# Reshaping a minibinder for a bacterial peroxiredoxin

The target is a bacterial thioredoxin-dependent peroxiredoxin: MLDVGTPAPKFSLPGIPEGTYRLADLKGKFAVLYFYPKDDTPTCTTEACDFRDNWQQIEALGATVWGISADSPEHHVKFRNKFELTFPLLADVDHAVCETFGVWAEKTNYGRTYMGIVRSTFLIDPRGRIAAGWKVARVKGHVAAVVTELERQIAE

The starting design is a 90-residue minibinder: GASEEEIKKLVDKFFDKNDKEVIEDLLGDKKKAEELMEKLKKEVVDVFKYGTKKEARNVLFRIGNAIYDAKGIPPDSDEDVEDLLDEVYQ

Backbone model:
């Protein structure tokens, strides 16, 4: 995990809605960047829908949400449409940005070991620094915890 | 633990959420997919009724691995299996 208080790694990624999404575009507001393993799988869908269901509250706080995976922009279009997601999904197809954030690592699920995205969330402050980070072991309650921390950061 | 009726409801919800669409896509035949789903659900219900938590985990991992092998994708998480096990074996 990247240390709190350090600059977030720079990035420039294609995303959906169609466009280029850069760290620099987030300056001046809090941002939630969440990294998830794969579009349209049960747990990743639950997480995305939880962010969708809390999206208006996050926006009312002046913050934004970007989801990041190694799926193609075309898969992101389908995933966003299927579940009516309200926030951008960025396509890190070669997982280079995941690597710079320290979230590309060896995983074991169903007794299988493979390289992949370790489900993680970063709160980025308006100066582009890491304000908080989560290695997400359980999706249940995670988005609520992110909203609570965002509220705490803004109140300071 | 959970009653037989509660186990059946939890297993139905689990497969509907996690595997139903994948199996339908894999078989390309909705009727065949429903038949396979019922067979898999019965196997899981039986291991919840007569087996241990460890045996149930092994059955769910075997099924999940078979589905993922057929589709050629790695599992995204085992959180959904662990949540189901926790609910049944409280």
């Amino acid at each position: 995990m990247l240390d709190v208080g350090t600059p977030a790694p720079k990035f420039s990624l294609p995303g959906i809605p169609e466009g280029t999404y850069r760290l620099a575009d987030l300056k001046g507001k809090f941002a939630v960047l969440y990294f998830y393993p794969k579009d349209d799988t049960p747990t990743c869908t639950t997480e995305a829908c939880d962010f969708r269901d809390n999206w208006q509250q996050i926006e009312a706080l002046g913050a934004t949400v970007w989801g990041i995976s190694a799926d193609s922009p075309e898969h992101h279009v389908k995933f966003r449409n299927k579940f009516e997601l309200t926030f951008p999904l960025l396509a890190d197809v070669d997982h280079a940005v995941c690597e710079t954030f320290g979230v590309w690592a060896e995983k074991t699920n169903y007794g299988r070991t493979y390289m992949g995205i370790v489900r993680s969330t970063f709160l980025i402050d308006p100066r582009g620094r890491i304000a908080a980070g989560w290695k997400v072991a359980r999706v249940k309650g995670h988005v609520a915890a992110v909203v609570t921390e965002l509220e705490r950061q803004i109140a300071e | 633990g959970a009653s037989e009726e509660e186990i059946k409801k939890l297993v139905d919800k689990f497969f509907d959420k996690n595997d139903k669409e994948v199996i339908e896509d894999l078989l390309g035949d909705k009727k065949k997919a429903e038949e396979l789903m019922e067979k898999l659900k019965k196997e899981v219900v039986d291991v919840f009724k007569y087996g241990t938590k460890k045996e149930a985990r092994n059955v769910l991992f075997r099924i999940g691995n078979a589905i993922y092998d057929a589709k050629g994708i790695p599992p995204d998480s085992d959180e959904d299996v662990e949540d189901l096990l926790d609910e049944v074996y409280q």

The target's site has three main parts: a loop and helix running from K38 to T46, a pair of strands and their connecting loop from T108 to Y114, and a basic loop containing R138, V139 and K140. The binder meets them with helices 1, 3 and 4 and the loop between the last two.

All structures and binding effects here, however plausible, are computed rather than measured. Each mutant is made from the running best, initially the starting design, and compared with it.

## P74T

Next to the running best, the P74T mutant is predicted to bind about equally well. In the binder's loop, threonine rests against target Y114 as proline does, suggesting that this contact does not require the ring. Elsewhere, binder D76 gains contacts with target C44 and R119, while binder E21 loses its salt bridge to target K82. Proline stays.

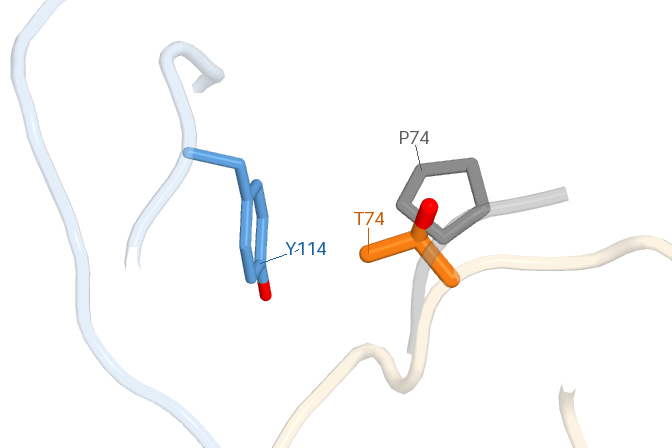
P74T beside target Y114, with the old side chain gray, the new one orange and target residues blue. In every panel, a dashed line is a polar contact in that particular model; the text goes by what most predictions agree on, which may be fewer bonds.

## P75M

With P75M, the binder is expected to bind far less avidly. This loop proline lies against target Y110, and its backbone hydrogen-bonds to target Y114. The mutant cannot be placed reliably on the target. Perhaps this design depends on proline's stiffness to position its loop. The substitution is set aside.

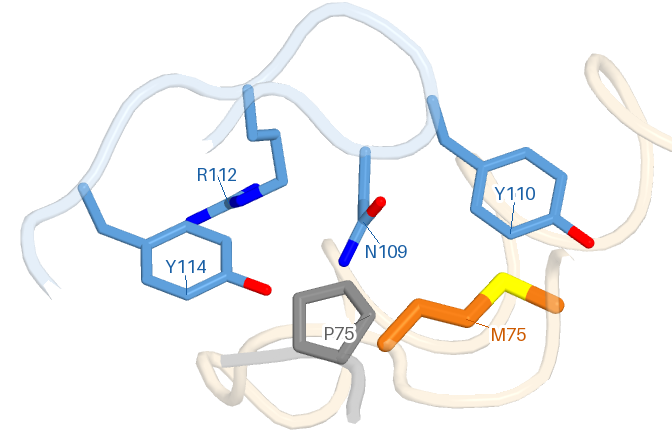
P75M with target N109, Y110, R112 and Y114.

## D78S

D78S likely leaves predicted binding neither tighter nor looser. On binder helix 4, serine preserves aspartate's packing against target N109 and Y110 and adds hydrogen bonds to both. New hydrogen bonds may merely replace those made with water, and the running best is unchanged.

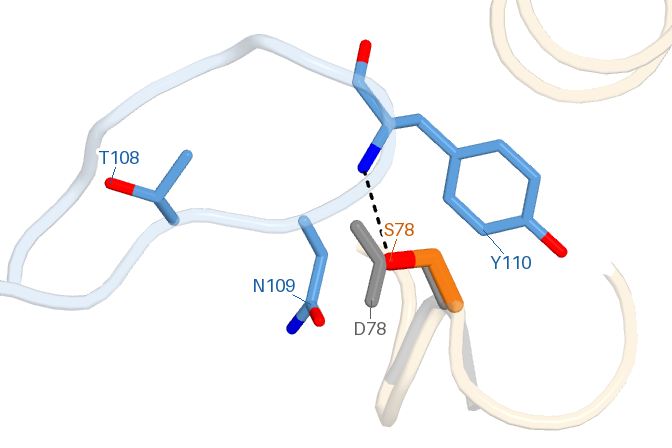
D78S with target T108, N109 and Y110.

## G64F

Compared with the running best, the G64F mutant is predicted to bind worse. G64, on binder helix 3, only grazes target Y110. An aromatic ring could in principle enlarge that contact, but no dependable binding arrangement emerges, possibly for lack of room. Glycine stays.

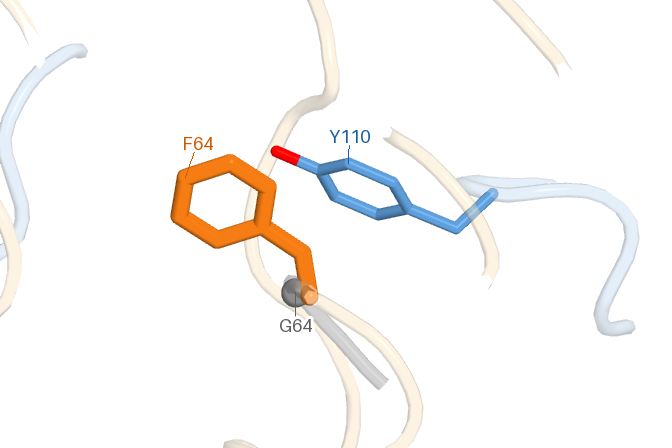
G64F beside target Y110.

## N18F

With N18F, the binder is expected to bind much as before. N18, on helix 1, sits against target P42, whereas phenylalanine just brushes target Y110. Binder D76 and E79 gain hydrogen bonds to target R119 and K140, but the salt bridge to target K82 disappears. Gains and losses may cancel, and the substitution is not kept.

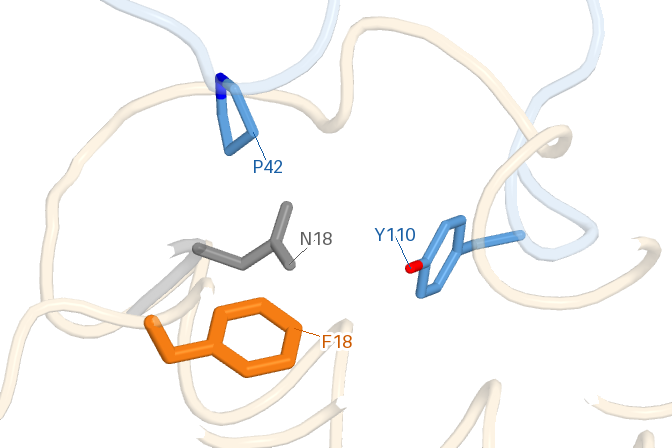
N18F with target P42 and Y110.

## D83A

D83A is predicted to make a far looser binder than the running best. D83, on binder helix 4, forms a salt bridge with target R138. Alanine cannot supply that charge, and the mutant's placement becomes uncertain, suggesting that the pair helps anchor the helix. Aspartate stays.

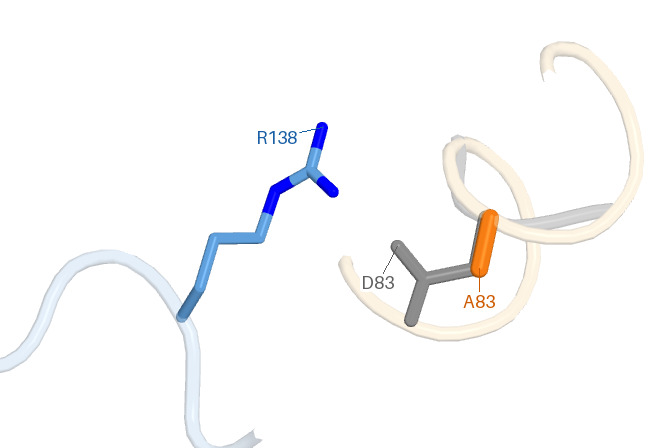
D83A, laid onto the earlier design's pose, beside target R138.

## N18G

Next to the running best, the N18G mutant binds far worse in the prediction and is dropped. Glycine removes the side chain that meets target P42, and no reliable complex results. Since phenylalanine gives up that contact harmlessly, the likelier cause is glycine's flexibility unsettling binder helix 1.

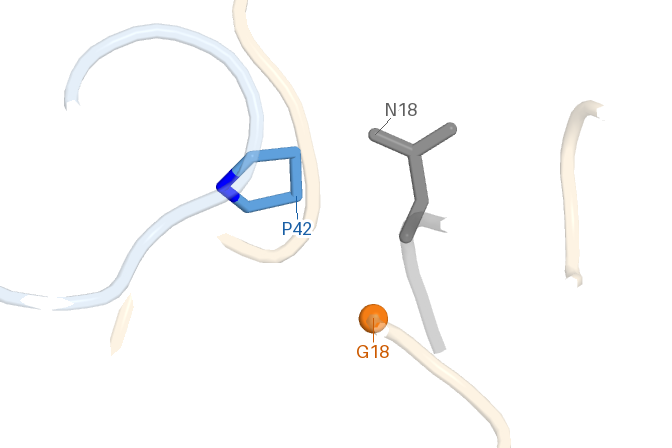
N18G, laid onto the earlier design's pose, beside target P42.

## G64E

With G64E, the modelled binder may well bind less avidly. Glutamate puts both bulk and charge where glycine skims target Y110, and its own contacts cannot be trusted. Because neutral phenylalanine also loses ground, size is the simpler explanation. Glycine is retained.

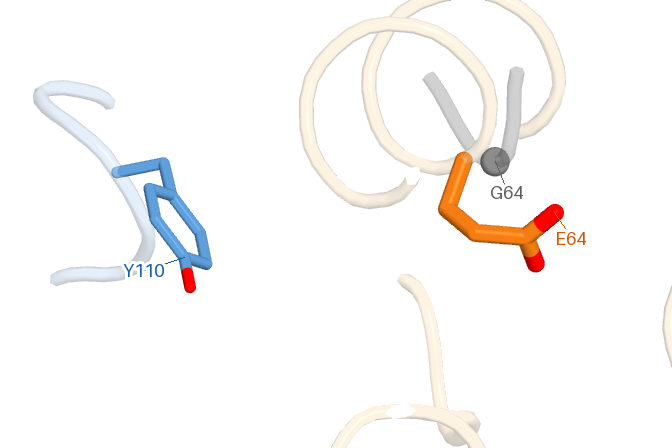
G64E beside target Y110.

## P75Q

P75Q is expected to loosen binding greatly. Proline's contacts with target Y110 and Y114 give way to an uncertain arrangement. Glutamine is flexible and polar, so it may neither brace the binder's loop nor suit the target's tyrosine ring. It is not carried forward.

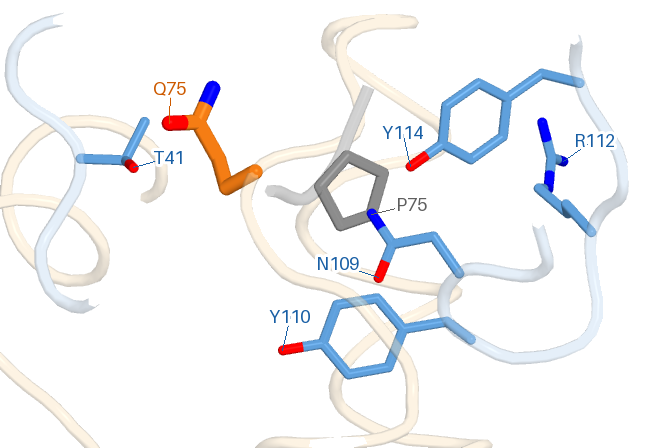
P75Q with target T41, N109, Y110, R112 and Y114.

## N65D

Against the running best, the N65D mutant is predicted to bind far worse. N65, on binder helix 3, hydrogen-bonds to the backbone of target Y110 and lies against Y110 and R112. The mutant has no trustworthy placement. Aspartate has nearly the same shape but cannot donate a side-chain hydrogen bond, which may outweigh any attraction to the arginine. Asparagine stays.

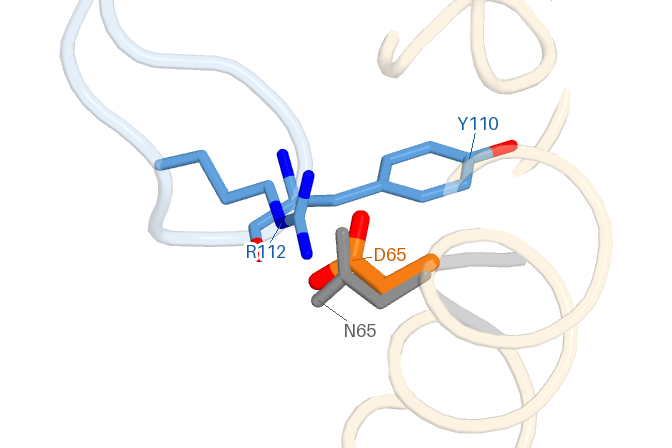
N65D, laid onto the earlier design's pose, with target Y110 and R112.

## G64Y

With G64Y, the binder is expected to bind less avidly. Glycine's light touch on target Y110 is again replaced by an ill-defined complex. Tyrosine, phenylalanine and glutamate all fare worse, consistent with this part of binder helix 3 needing clearance. The running best stands.

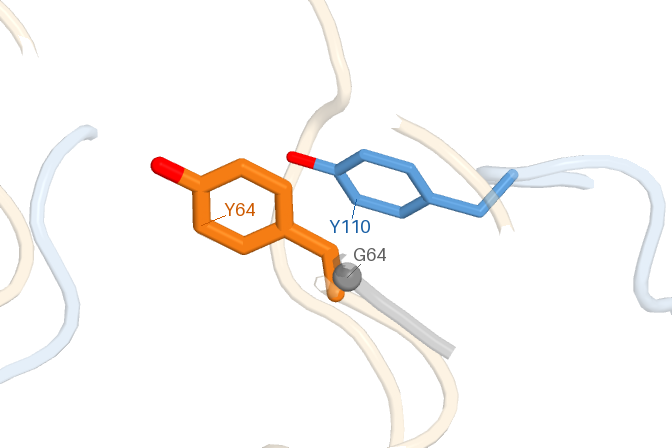
G64Y beside target Y110.

## I73L

I73L makes the binder far looser in the prediction and is discarded. I73, in the binder's loop, leans on target K38, while the leucine mutant cannot be positioned with confidence. The two side chains differ only in branching, and the contacts do not explain so large a loss.

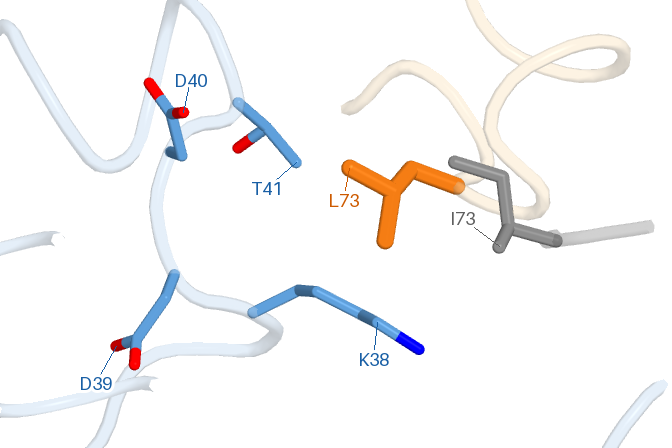
I73L with target K38, D39, D40 and T41.

## F61H

Next to the running best, the F61H mutant is predicted to bind worse. F61, on binder helix 3, presses against target Y110, but where histidine would sit is unclear. Its smaller, more polar ring is probably a poorer partner for the tyrosine, so phenylalanine stays.

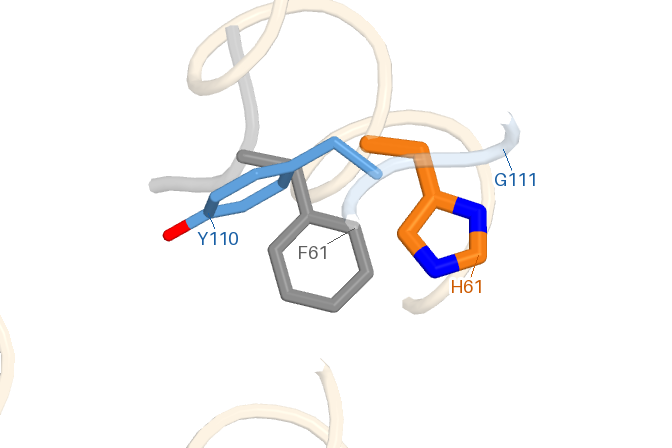
F61H with target Y110 and G111.

## D19F

With D19F, the binder is expected to bind far more avidly. D19, on helix 1, has no lasting target contact, and phenylalanine only grazes target Y110. Elsewhere, binder P75 gains packing against target Y114, and binder D78 and E79 gain hydrogen bonds to target N109 and K140.

So faint a direct contact hardly accounts for the gain. Replacing a charge with a hydrophobic ring near that tyrosine may help the surrounding interface settle. This mutant becomes the running best.

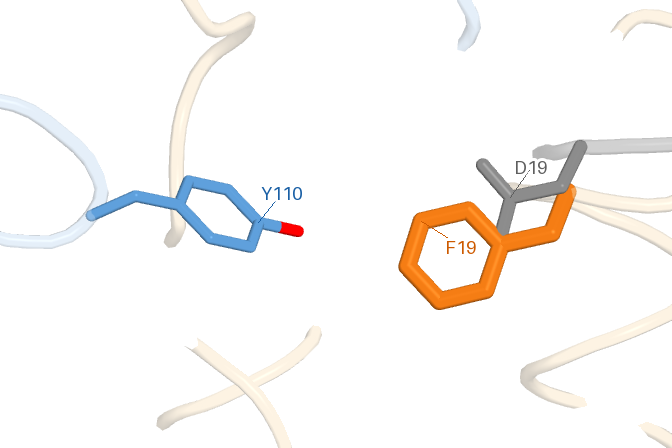
D19F beside target Y110.

## N65K

N65K is predicted to make the binder far looser than the running best, which now carries F19. Lysine rests against target Y110 but loses asparagine's hydrogen bond to that residue's backbone and its packing on target R112. New contacts between binder D76 and target C44 do not compensate. Together with N65D, this suggests that a short, neutral amide fits best, and N65 stays.

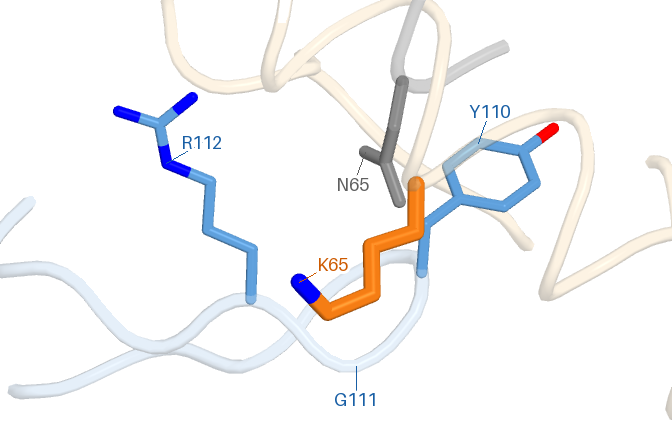
N65K with target Y110, G111 and R112.

## D76H

Compared with the running best, the D76H mutant is computed to bind far worse. In the binder's loop, aspartate hydrogen-bonds to target T41 and T43, including the T43 backbone. Histidine instead lies against target P37 and K38, with backbone hydrogen bonds to target K107 and N109. The threonine site apparently favors a compact carboxylate that can accept several bonds at once. Aspartate is retained.

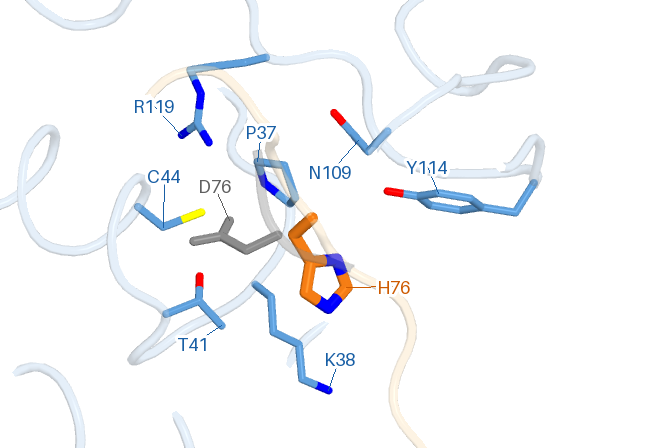
D76H with target residues including P37, K38, T41 and N109.

## F48M

With F48M, the modelled binder may well bind just as before. Neither side chain at this helix 2 position keeps contact with the target, and both are hydrophobic, which fits the neutral result. The substitution is not kept.

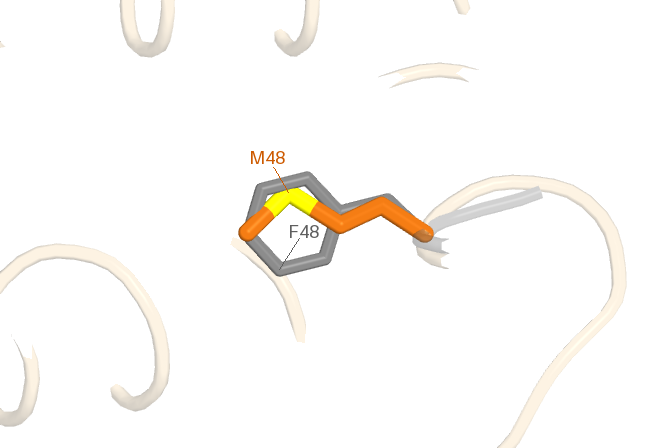
F48M, with no target residue close enough to be drawn.

## P75M alongside D19F

P75M is now predicted to make the binder far tighter than the running best. Here proline touches target N109, Y110, R112 and Y114. Methionine keeps the Y110 packing and the backbone hydrogen bond to Y114, and adds a backbone bond to N109, plausibly through the amide hydrogen that proline lacks. Neighboring binder D76 gains hydrogen bonds to target C44 and R119, although binder Y68 and D78 lose some contacts.

The same substitution does far worse in the starting design, which differs only at position 19. Its benefit therefore depends on D19F, perhaps because a better-seated interface can exploit a more flexible loop. Both are kept.

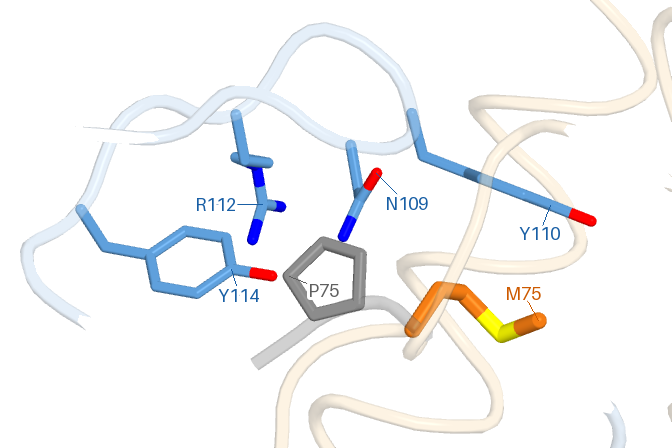
P75M with target N109, Y110, R112 and Y114.

## What the target wants from a binder

The overall best design carries D19F and P75M. It has a confidently modelled interface and is predicted to bind far better than the start.

Its sequence is: GASEEEIKKLVDKFFDKNFKEVIEDLLGDKKKAEELMEKLKKEVVDVFKYGTKKEARNVLFRIGNAIYDAKGIPMDSDEDVEDLLDEVYQ

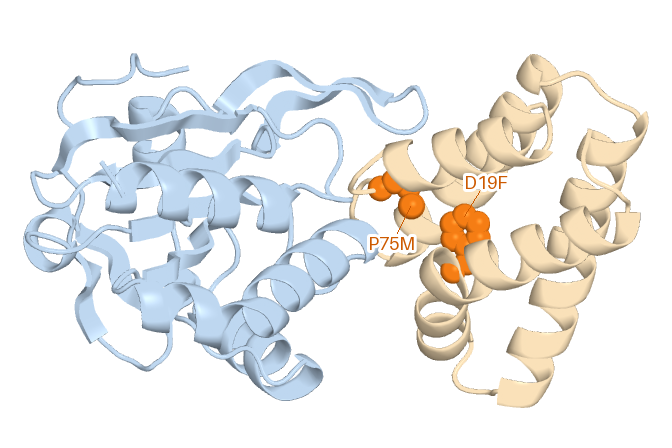
The whole final complex, with the target pale blue, the binder pale orange and side chains that differ from the start as orange spheres.

The predictions favor hydrophobic surroundings for target Y110, supplied by binder F61, M75 and V81, with F19 nearby. Methionine at 75 is favored only in the company of F19. They also favor precise polar partners: the binder's N65 amide for the target Y110 backbone, its D76 carboxylate for target T41, T43 and C44, and an acid at 83 for target R138. Binder D69 and E79 add salt bridges to target R112 and R138, though neither is tested by substitution.

Binder positions 48, 74 and 78 tolerate the changes tried, as does position 18 with phenylalanine. The predictions advise against bulk at 64, glycine at 18, a charge at 65, histidine at 61 or 76, leucine at 73, glutamine at 75 and removing the acid at 83, with the caution that most of these are tested only without F19.